Fitting a helical minibinder to an FMN reductase

A tryptophan stands out on one helix of an FMN reductase from Solirubrobacterales. With a neighboring leucine and a phenylalanine from the preceding loop, it forms a hydrophobic patch with acidic residues nearby. The partner is a helical minibinder of 66 residues. All structures and changes in binding described here come from computation, not from measurement.

The target sequence, which may be one domain of the enzyme, is: MRVLGLAGSLRAGSHSARLLALAGSALPAGAELVTWSRLGELPLYDPDVDARETHPVVESLRDAIREADALVIVTPEYNASVSGVLKNAIDWASRPRATTALQSKPVAVVSQSPGQFGGLWAADDLKRILKITGARPLEEAVSVAQIDTVLPDGAPALQDEELHDALVAQLAALVEAAQTATVAA

The starting binder is: LDELEKQIESTNSLKTLRKLRKIIIKMMFKLMVKMHNGKASKEDYKKMKELFRLAYMAQRKMRKLR

Here is the predicted structure of the unmutated complex.
């Protein structure tokens, strides 16, 4: 089983990227994380460009999503929403609408912030965004509050057992959702 | 807030729980704007913490009912 990971940051050592890597380690046996990390190479979404041409980085993203059985998306929270780079990637990946790569894809939503709410609004917004694209976000998101404390520089794991257990449970549910879709086909 | 908590505890409807969580998240957003603008009182911070607890409670119950 192939799970595609997107971290909504351009920085290689970002909390979102590190949290995504931890999600990969928390996947059940038989599932593996494949990370797509080229958000900064995407042009800004432009329907005129999309209509005229095939962009190699855009098609790389769409193909990665098509080939995946499920997605894990980690977002920071900026202005009570997802990062701009993540939204741009979703805008590209959702098109063309009739054949969207996102159709029926189970998605685990993870948010994080330095504050006490862990990106709660970004997580809710991302679920809403994904639903309209035809994806199937899991009802329960994992929101990681106080990310500087829970995942300090150099820490190899979340410094909070309850958050770790929530992430493990979410990923088990993700794999179950992907397996159910595969069998029913 | 006590009334919201009672409604979450008493319902077994996923539809109702989703609506209650939406209401709570809206209330939290209004407080977040107040906090961002430096206008939130100590009581506002306490209310925000309680609203977050209620939102989490609703989400957990929806998972159990699924």
């Amino acid at each position: 089983m192939r799970v595609l990971g997107l971290a909504g940051s351009l920085r290689a050592g970002s909390h979102s990227a590190r949290l995504l890597a931890l999600a990969g380690s928390a996947l059940p046996a038989g599932a593996e994380l494949v990370t797509w990390s080229r958000l900064g190479e995407l042009p800004l979404y432009d329907p005129d460009v999309d209509a005229r041409e095939t962009h190699p980085v855009v098609e790389s993203l769409r193909d990665a999503i098509r080939e995946a059985d499920a997605l894990v998306i980690v977002t920071p929270e900026y202005n009570a929403s997802v990062s701009g780079v993540l939204k741009n990637a979703i805008d590209w990946a959702s098109r063309p609408r009739a054949t969207t790569a996102l159709q029926s894809k189970p998605v685990a939503v993870v948010s994080q912030s330095p504050g006490q709410f862990g990106g709660l609004w970004a997580a809710d917004d991302l679920k809403r965004i994904l639903k309209i694209t035809g994806a199937r976000p899991l009802e329960e998101a994992v929101s990681v509050a106080q990310i500087d404390t829970v995942l300090p520089d150099g820490a190899p794991a979340l410094q909070d057992e309850e958050l770790h257990d929530a992430l493990v449970a979410q990923l088990a549910a993700l794999v179950e959702a992907a397996q159910t879709a595969t069998v029913a086909a | 807030l006590d009334e919201l908590e009672k409604q979450i505890e008493s319902t077994n409807s996923l539809k109702t729980l989703r609506k209650l969580r939406k209401i709570i998240i809206k209330m939290m957003f209004k407080l977040m704007v107040k906090m961002h603008n430096g206008k939130a009182s100590k009581e506002d911070y306490k209310k925000m913490k309680e609203l977050f607890r209620l939102a989490y409670m609703a989400q957990r119950k929806m998972r159990k009912l699924r």

Any residue numbered above 66 belongs to the target. At the start, the binder's second helix sets I25, M28, F29 and M32 against the patch of F117, L120 and W121, and its third helix adds M48 and F52. Binder arginines R18, R21 and R63 form salt bridges with E139, D124 and E140, respectively. Each trial modifies the working design, the best so far, and is compared with it.

The first trial replaces I with L at position 25, M with K at position 32 and Y with R at position 56, a set computed to be favorable. I25 meets only the target's L120, whereas L25, branching farther from the backbone, also reaches D124, and a backbone hydrogen bond to W121 appears. K32 lies against W121 as methionine did, and position 56 makes no lasting contact with either side chain. The broader fit at 25 may explain the gain, and all three replacements carry forward.

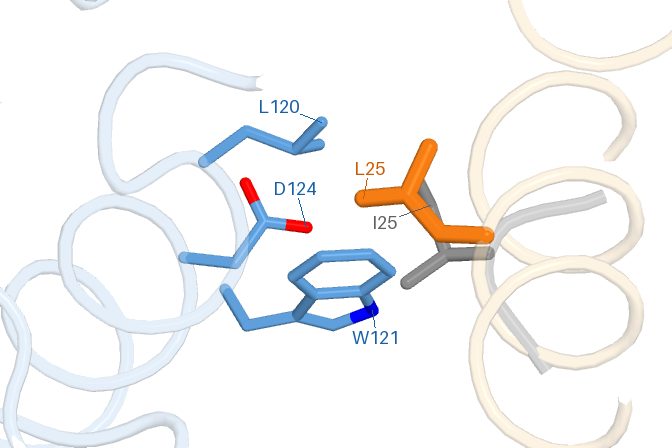
I to L at binder position 25 near L120, W121 and D124, with the old side chain gray, the new one orange and target residues blue. Only one of the repeated predictions is pictured each time, with dashes for its possible hydrogen bonds; a bond that most other predictions lack is treated as absent in the text.

Trial 2, L to F at position 25 with Q to M at position 59, is predicted to impair binding. F25 keeps the leucine's contacts, but M59 gives up the target's E140 and only grazes L120. The binder shifts, R21 and R63 change salt-bridge partners, and F52 leaves L120 for Q116. The bulkier ring may force this movement. Neither replacement is kept.

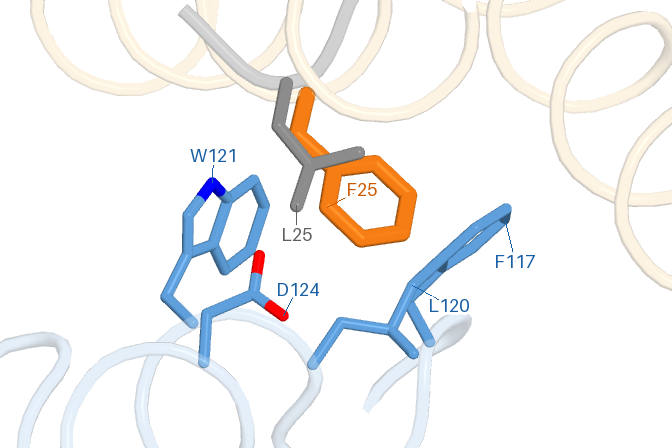
L to F at position 25, with target F117, L120, W121 and D124.

In trial 3, K to D at position 49 and F to L at position 52 are predicted to improve binding. F52 spans the target's F117 and L120, while the smaller L52 rests against Q116 and F117. D49 merely brushes Q116. Farther along, R56 gains a hydrogen bond to the Q116 backbone, R60 a salt bridge to E162, and R63 a contact with A166, suggesting that the third helix now seats more closely. Both replacements enter the working design.

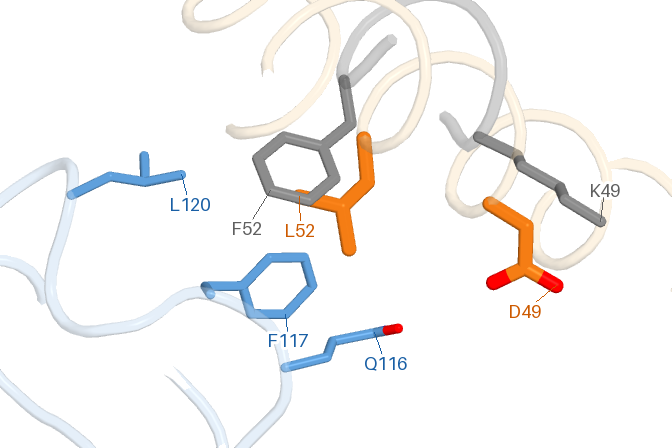
F to L at position 52 and K to D at position 49, with target Q116, F117 and L120.

Trial 4 combines R to Y at position 21 with R to T at position 63, and predicted binding is essentially unchanged. Both arginines' salt bridges disappear, as does the contact of position 63 with A166. However, the binder's K22 takes over the pairing with D124, and position 21 no longer holds a positive charge near the target's K127. Gains and losses may cancel, and the working design stands.

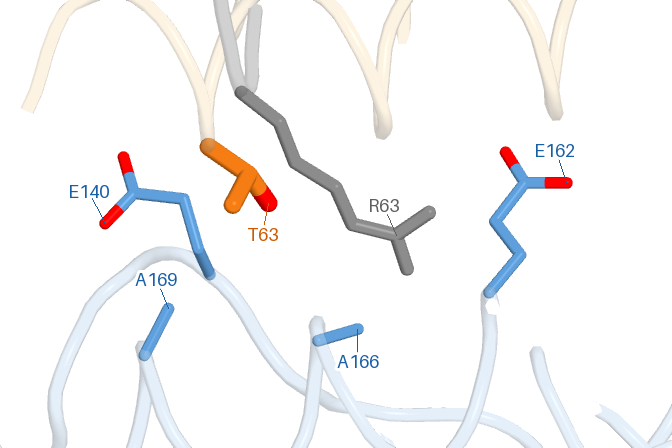
R to T at position 63, with target E140, E162, A166 and A169.

F to Y at position 29 and L to M at position 52, in trial 5, are computed to be unfavorable. Each new side chain keeps its predecessor's partners, A80 and W121 for 29, Q116 and F117 for 52. Yet the contacts that R56, R60 and R63 gained in trial 3 vanish, with only a new salt bridge from K32 to E77 in return. Methionine may seat the third helix less well than leucine. The pair is dropped.

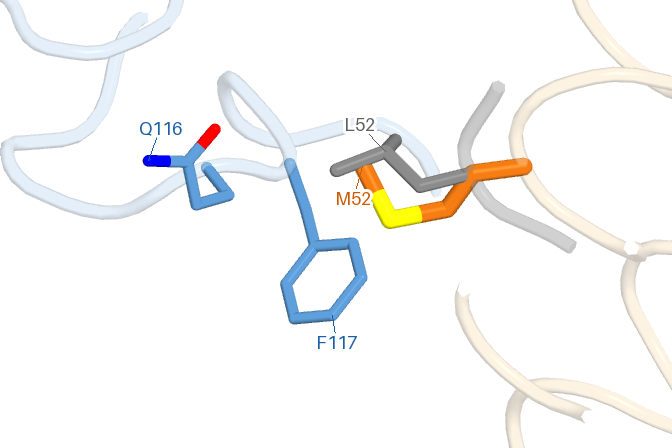
L to M at position 52, with target Q116 and F117.

Trial 6 introduces R to H at position 21 and R to H at position 63, which is predicted to impair binding. H21 has no persistent partner, and H63 only skims E140 and A141. Histidine, shorter and mostly neutral, reproduces neither salt bridge. K22 again picks up D124, so the contacts do not show why this pair fares worse than that of trial 4. Both arginines stay.

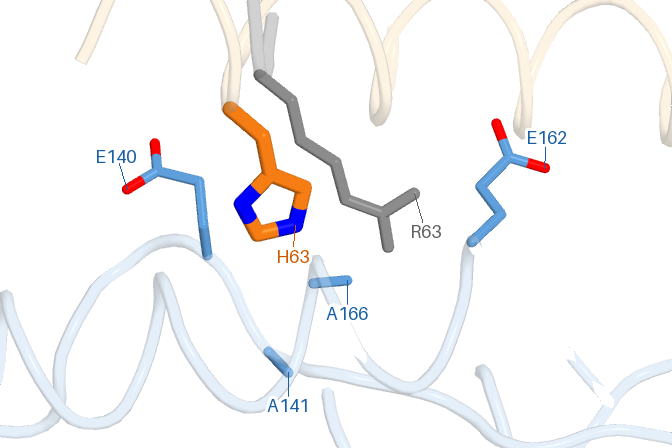
R to H at position 63, with target E140, A141, E162 and A166.

Trial 7 makes three replacements, L to Q at position 52, R to S at position 56 and R to N at position 60, and is computed to be strongly unfavorable. Q52 still touches F117 and adds hydrogen bonds to Q116. But S56 and N60 lose the arginines' links to the Q116 backbone and E162, probably for lack of reach, and R63 leaves A166. The new hydrogen bonds apparently cannot compensate, and the set is discarded.

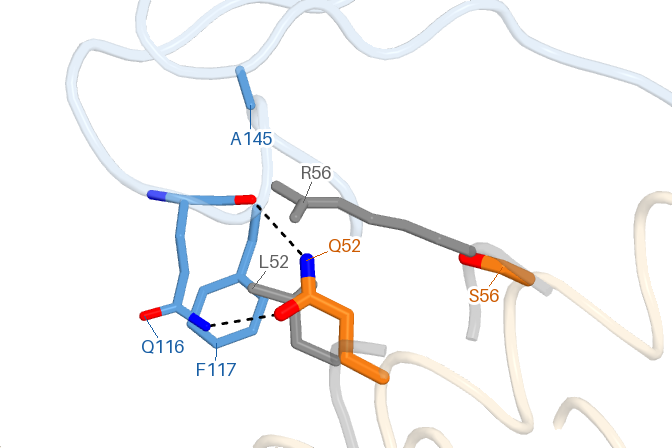
L to Q at position 52 and R to S at position 56, with target Q116, F117 and A145.

With D to N at position 49 and R to A at position 63, trial 8 is predicted to impair binding. Position 49 only brushes Q116 either way. A63 loses the salt bridge to E140 and the contact with A166, which makes it the likelier cause, although the binder's M62 now reaches E139. Neither replacement is retained.

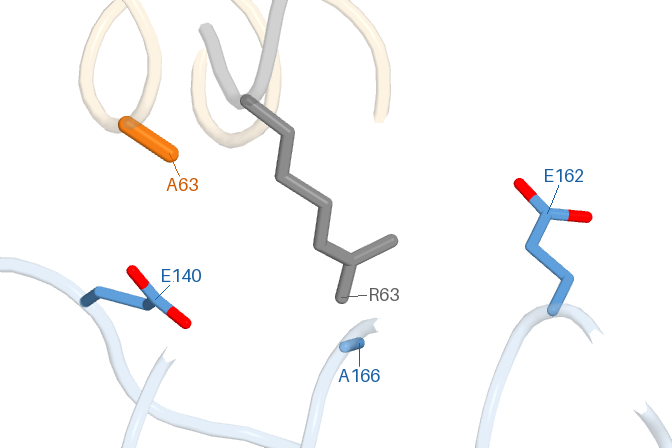
R to A at position 63, with target E140, E162 and A166.

Trial 9, L to M at position 25 and L to K at position 52, is predicted to impair binding severely. M25 stays on the hydrophobic patch, but K52 keeps only F117. The binder moves, separating M48 from F117 and R21 from D124, while R56 trades the Q116 backbone for its side chain. A charge at 52 plausibly suits this nonpolar spot poorly. Both leucines remain.

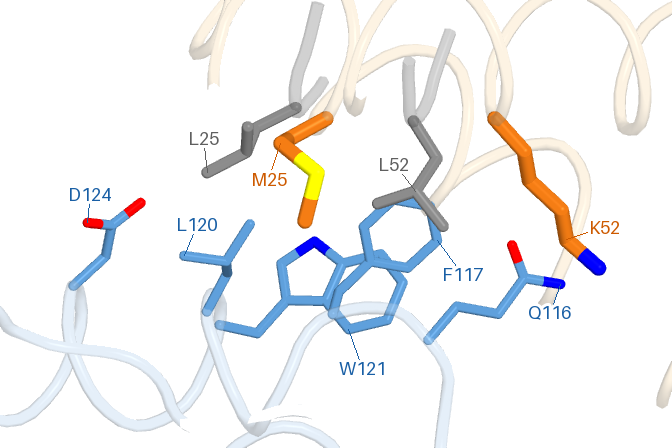
L to M at position 25 and L to K at position 52, with target Q116, F117, L120, W121 and D124.

R to F at position 21 and K to D at position 26, in trial 10, are computed to be favorable. F21 only grazes L120, and position 26 is out of contact before and after. As in trials 4 and 6, K22 inherits D124 and L25 also touches it, though here M28 loses W121. The binder thus keeps a salt bridge while shedding the charge near K127, this time without sacrificing R63. That may account for the gain, but D26 could also contribute. Both are adopted.

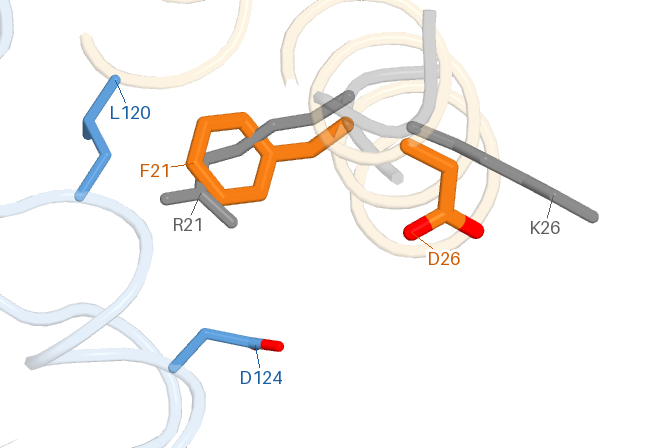
R to F at position 21 and K to D at position 26, with target L120 and D124.

Trial 11 brings K to I at position 22, K to L at position 32 and L to D at position 52, and the combination is computed to be highly unfavorable. No reliable binding arrangement emerges, so the new contacts are unknown. The replacements remove the partner of D124, alter the residue lying across F117 and W121, and put an acid where leucine met F117. Any of these could be responsible, and none is kept.

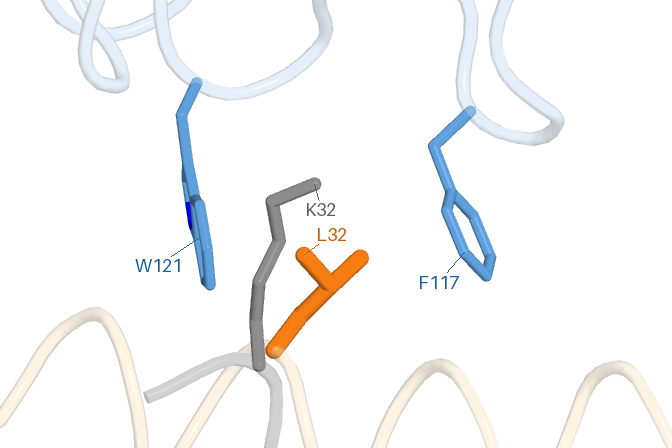
K to L at position 32, with target F117 and W121.

In trial 12, K to S at position 22, Q to N at position 59 and R to K at position 63 are predicted to impair binding greatly. S22 cannot form the salt bridge to D124, K63 only skims A166, and position 59 remains marginal. L25 also loses L120, and R56 its hydrogen bond. Both helices appear to loosen their hold, and the working design is unchanged.

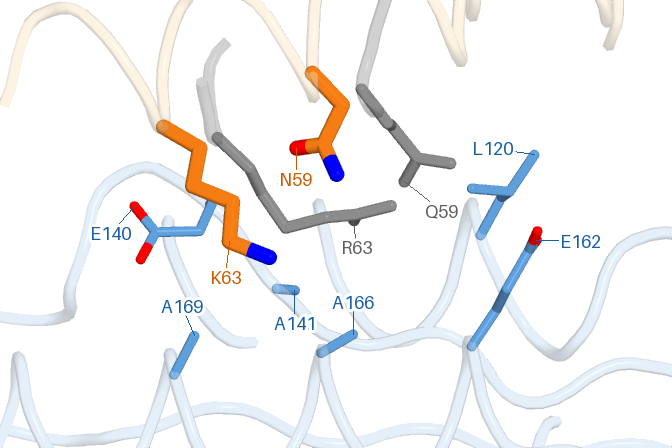
R to K at position 63 and Q to N at position 59, with target E140, A141, A166 and A169.

Trial 13 pairs L to I at position 25 with F to Y at position 29 and is computed to be about neutral. I25 keeps D124 and the backbone hydrogen bond but loses side-chain contact with L120 and W121. Y29 meets A80 and W121 just as phenylalanine does. This tolerance hints that M52 was the greater liability in trial 5, although the background differs. The pair is not adopted.

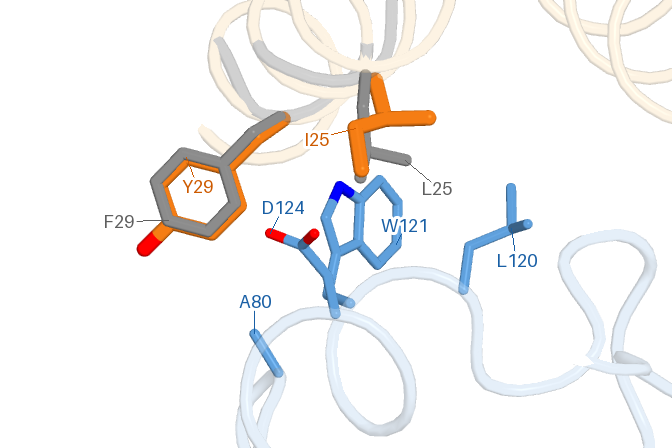
L to I at position 25 and F to Y at position 29, with target A80, L120, W121 and D124.

Trial 14 changes F to W at position 29, R to V at position 63 and R to N at position 66, and is computed to be very unfavorable. W29 retains A80 and W121. V63 trades A166 for E140, while N66 loses the salt bridge that R66 now makes to E140, and M62 also leaves that glutamate. The visible damage lies at the binder's C terminus, though the larger ring may contribute. All three are rejected.

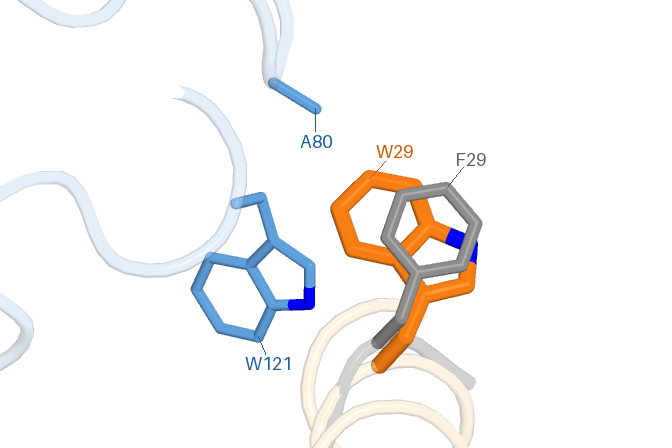
F to W at position 29, with target A80 and W121.

R to S at position 56, Q to E at position 59 and R to Q at position 60 make up trial 15, which is predicted to impair binding sharply. E59 gains a hydrogen bond to the A141 backbone, but the links from 56 to Q116 and from 60 to E162 break, and F29 loses A80. The parallel with trial 7 suggests that at least one of these arginines matters greatly. The set is dropped.

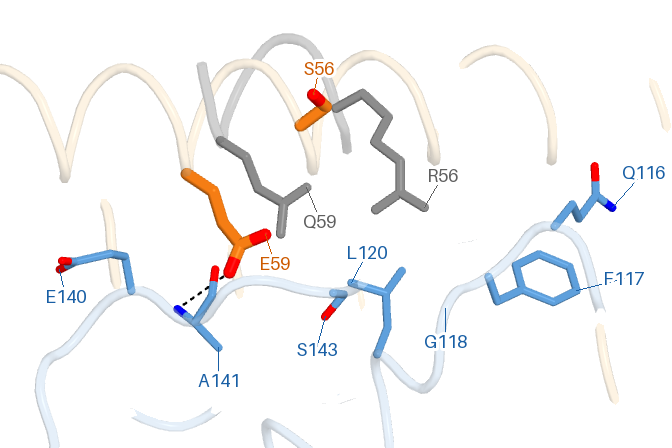
Q to E at position 59 and R to S at position 56, with target Q116, F117, E140 and A141.

Trial 16, I to V at position 8, E to R at position 50 and A to V at position 55, is predicted to improve binding. Positions 8 and 50 have no lasting target contact in either form. V55, larger than alanine, just reaches L120, and R63 extends to A169. These small additions do not clearly explain the result. All three join the working design.

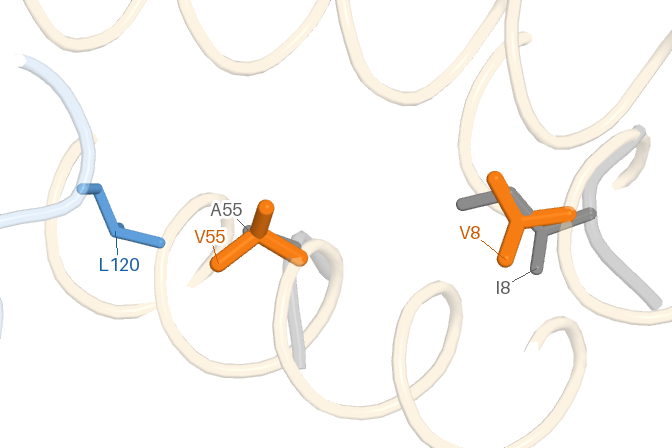
A to V at position 55 and I to V at position 8, with target L120.

In trial 17, K to V at position 30, K to A at position 42 and L to M at position 54 leave predicted binding about the same. None of these positions holds the target before or after. Among minor adjustments nearby, M28 regains W121 and K32 exchanges F117 for E77. The replacements are not carried forward.

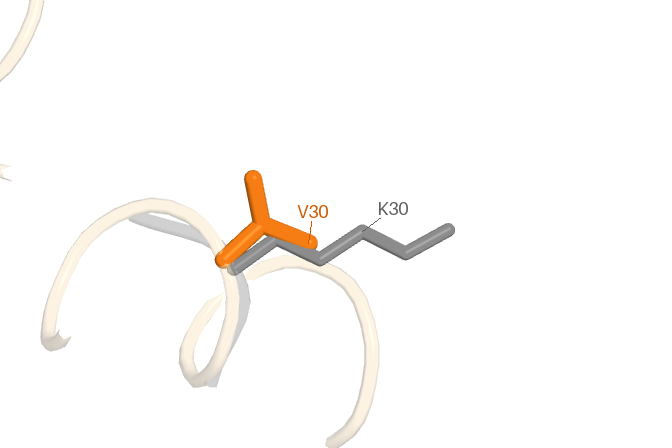
K to V at position 30, with no target residue close enough to be drawn.

Trial 18 comprises K to R at position 6, M to K at position 27 and R to Q at position 66, and is computed to be unfavorable. Positions 6 and 27 stay clear of the target. Neutral Q66 loses the salt bridge to E140 and the contact with A173, and R63 slips off A169. Together with trial 14, this points to a role for the terminal arginine, which stays.

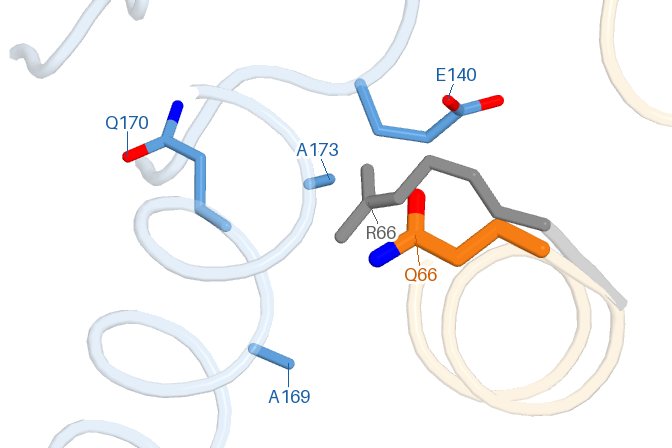
R to Q at position 66, with target E140, A169, Q170 and A173.

The best design combines the replacements of trials 1, 3, 10 and 16. It is predicted to bind far better than the starting binder, with a confidently modelled interface.

Its sequence is: LDELEKQVESTNSLKTLRKLFKIILDMMFKLKVKMHNGKASKEDYKKMDRLLRLVRMAQRKMRKLR

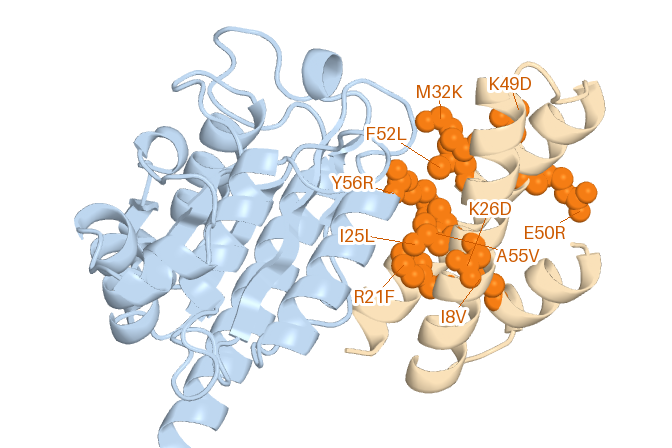
The whole final complex, with the target pale blue, the binder pale orange and side chains that differ from the start as orange spheres.

For this target, the predictions favor a nonpolar center with long, basic side chains around it. Binder L25, M28, F29, K32, M48 and L52 cover the patch of F117, L120 and W121. Leucine is preferred at 52, where every trial with a polar or charged residue fares far worse. Position 25 suits leucine or isoleucine, and 29 suits phenylalanine or tyrosine.

At the rim, the predictions favor K22 opposite the target's D124, with an uncharged aromatic residue at 21, where arginine would sit near K127. They also favor arginines at 56 for the backbone of Q116 and F117, at 60 for E162, at 63 for A166 and A169, and at 18 and 66 for E140. The changes to avoid are shortening or neutralizing these long side chains and placing a charge at 52, and an extra hydrogen bond does not appear to repay such losses. Because the replacements all come in groups, these preferences for individual positions remain inferences.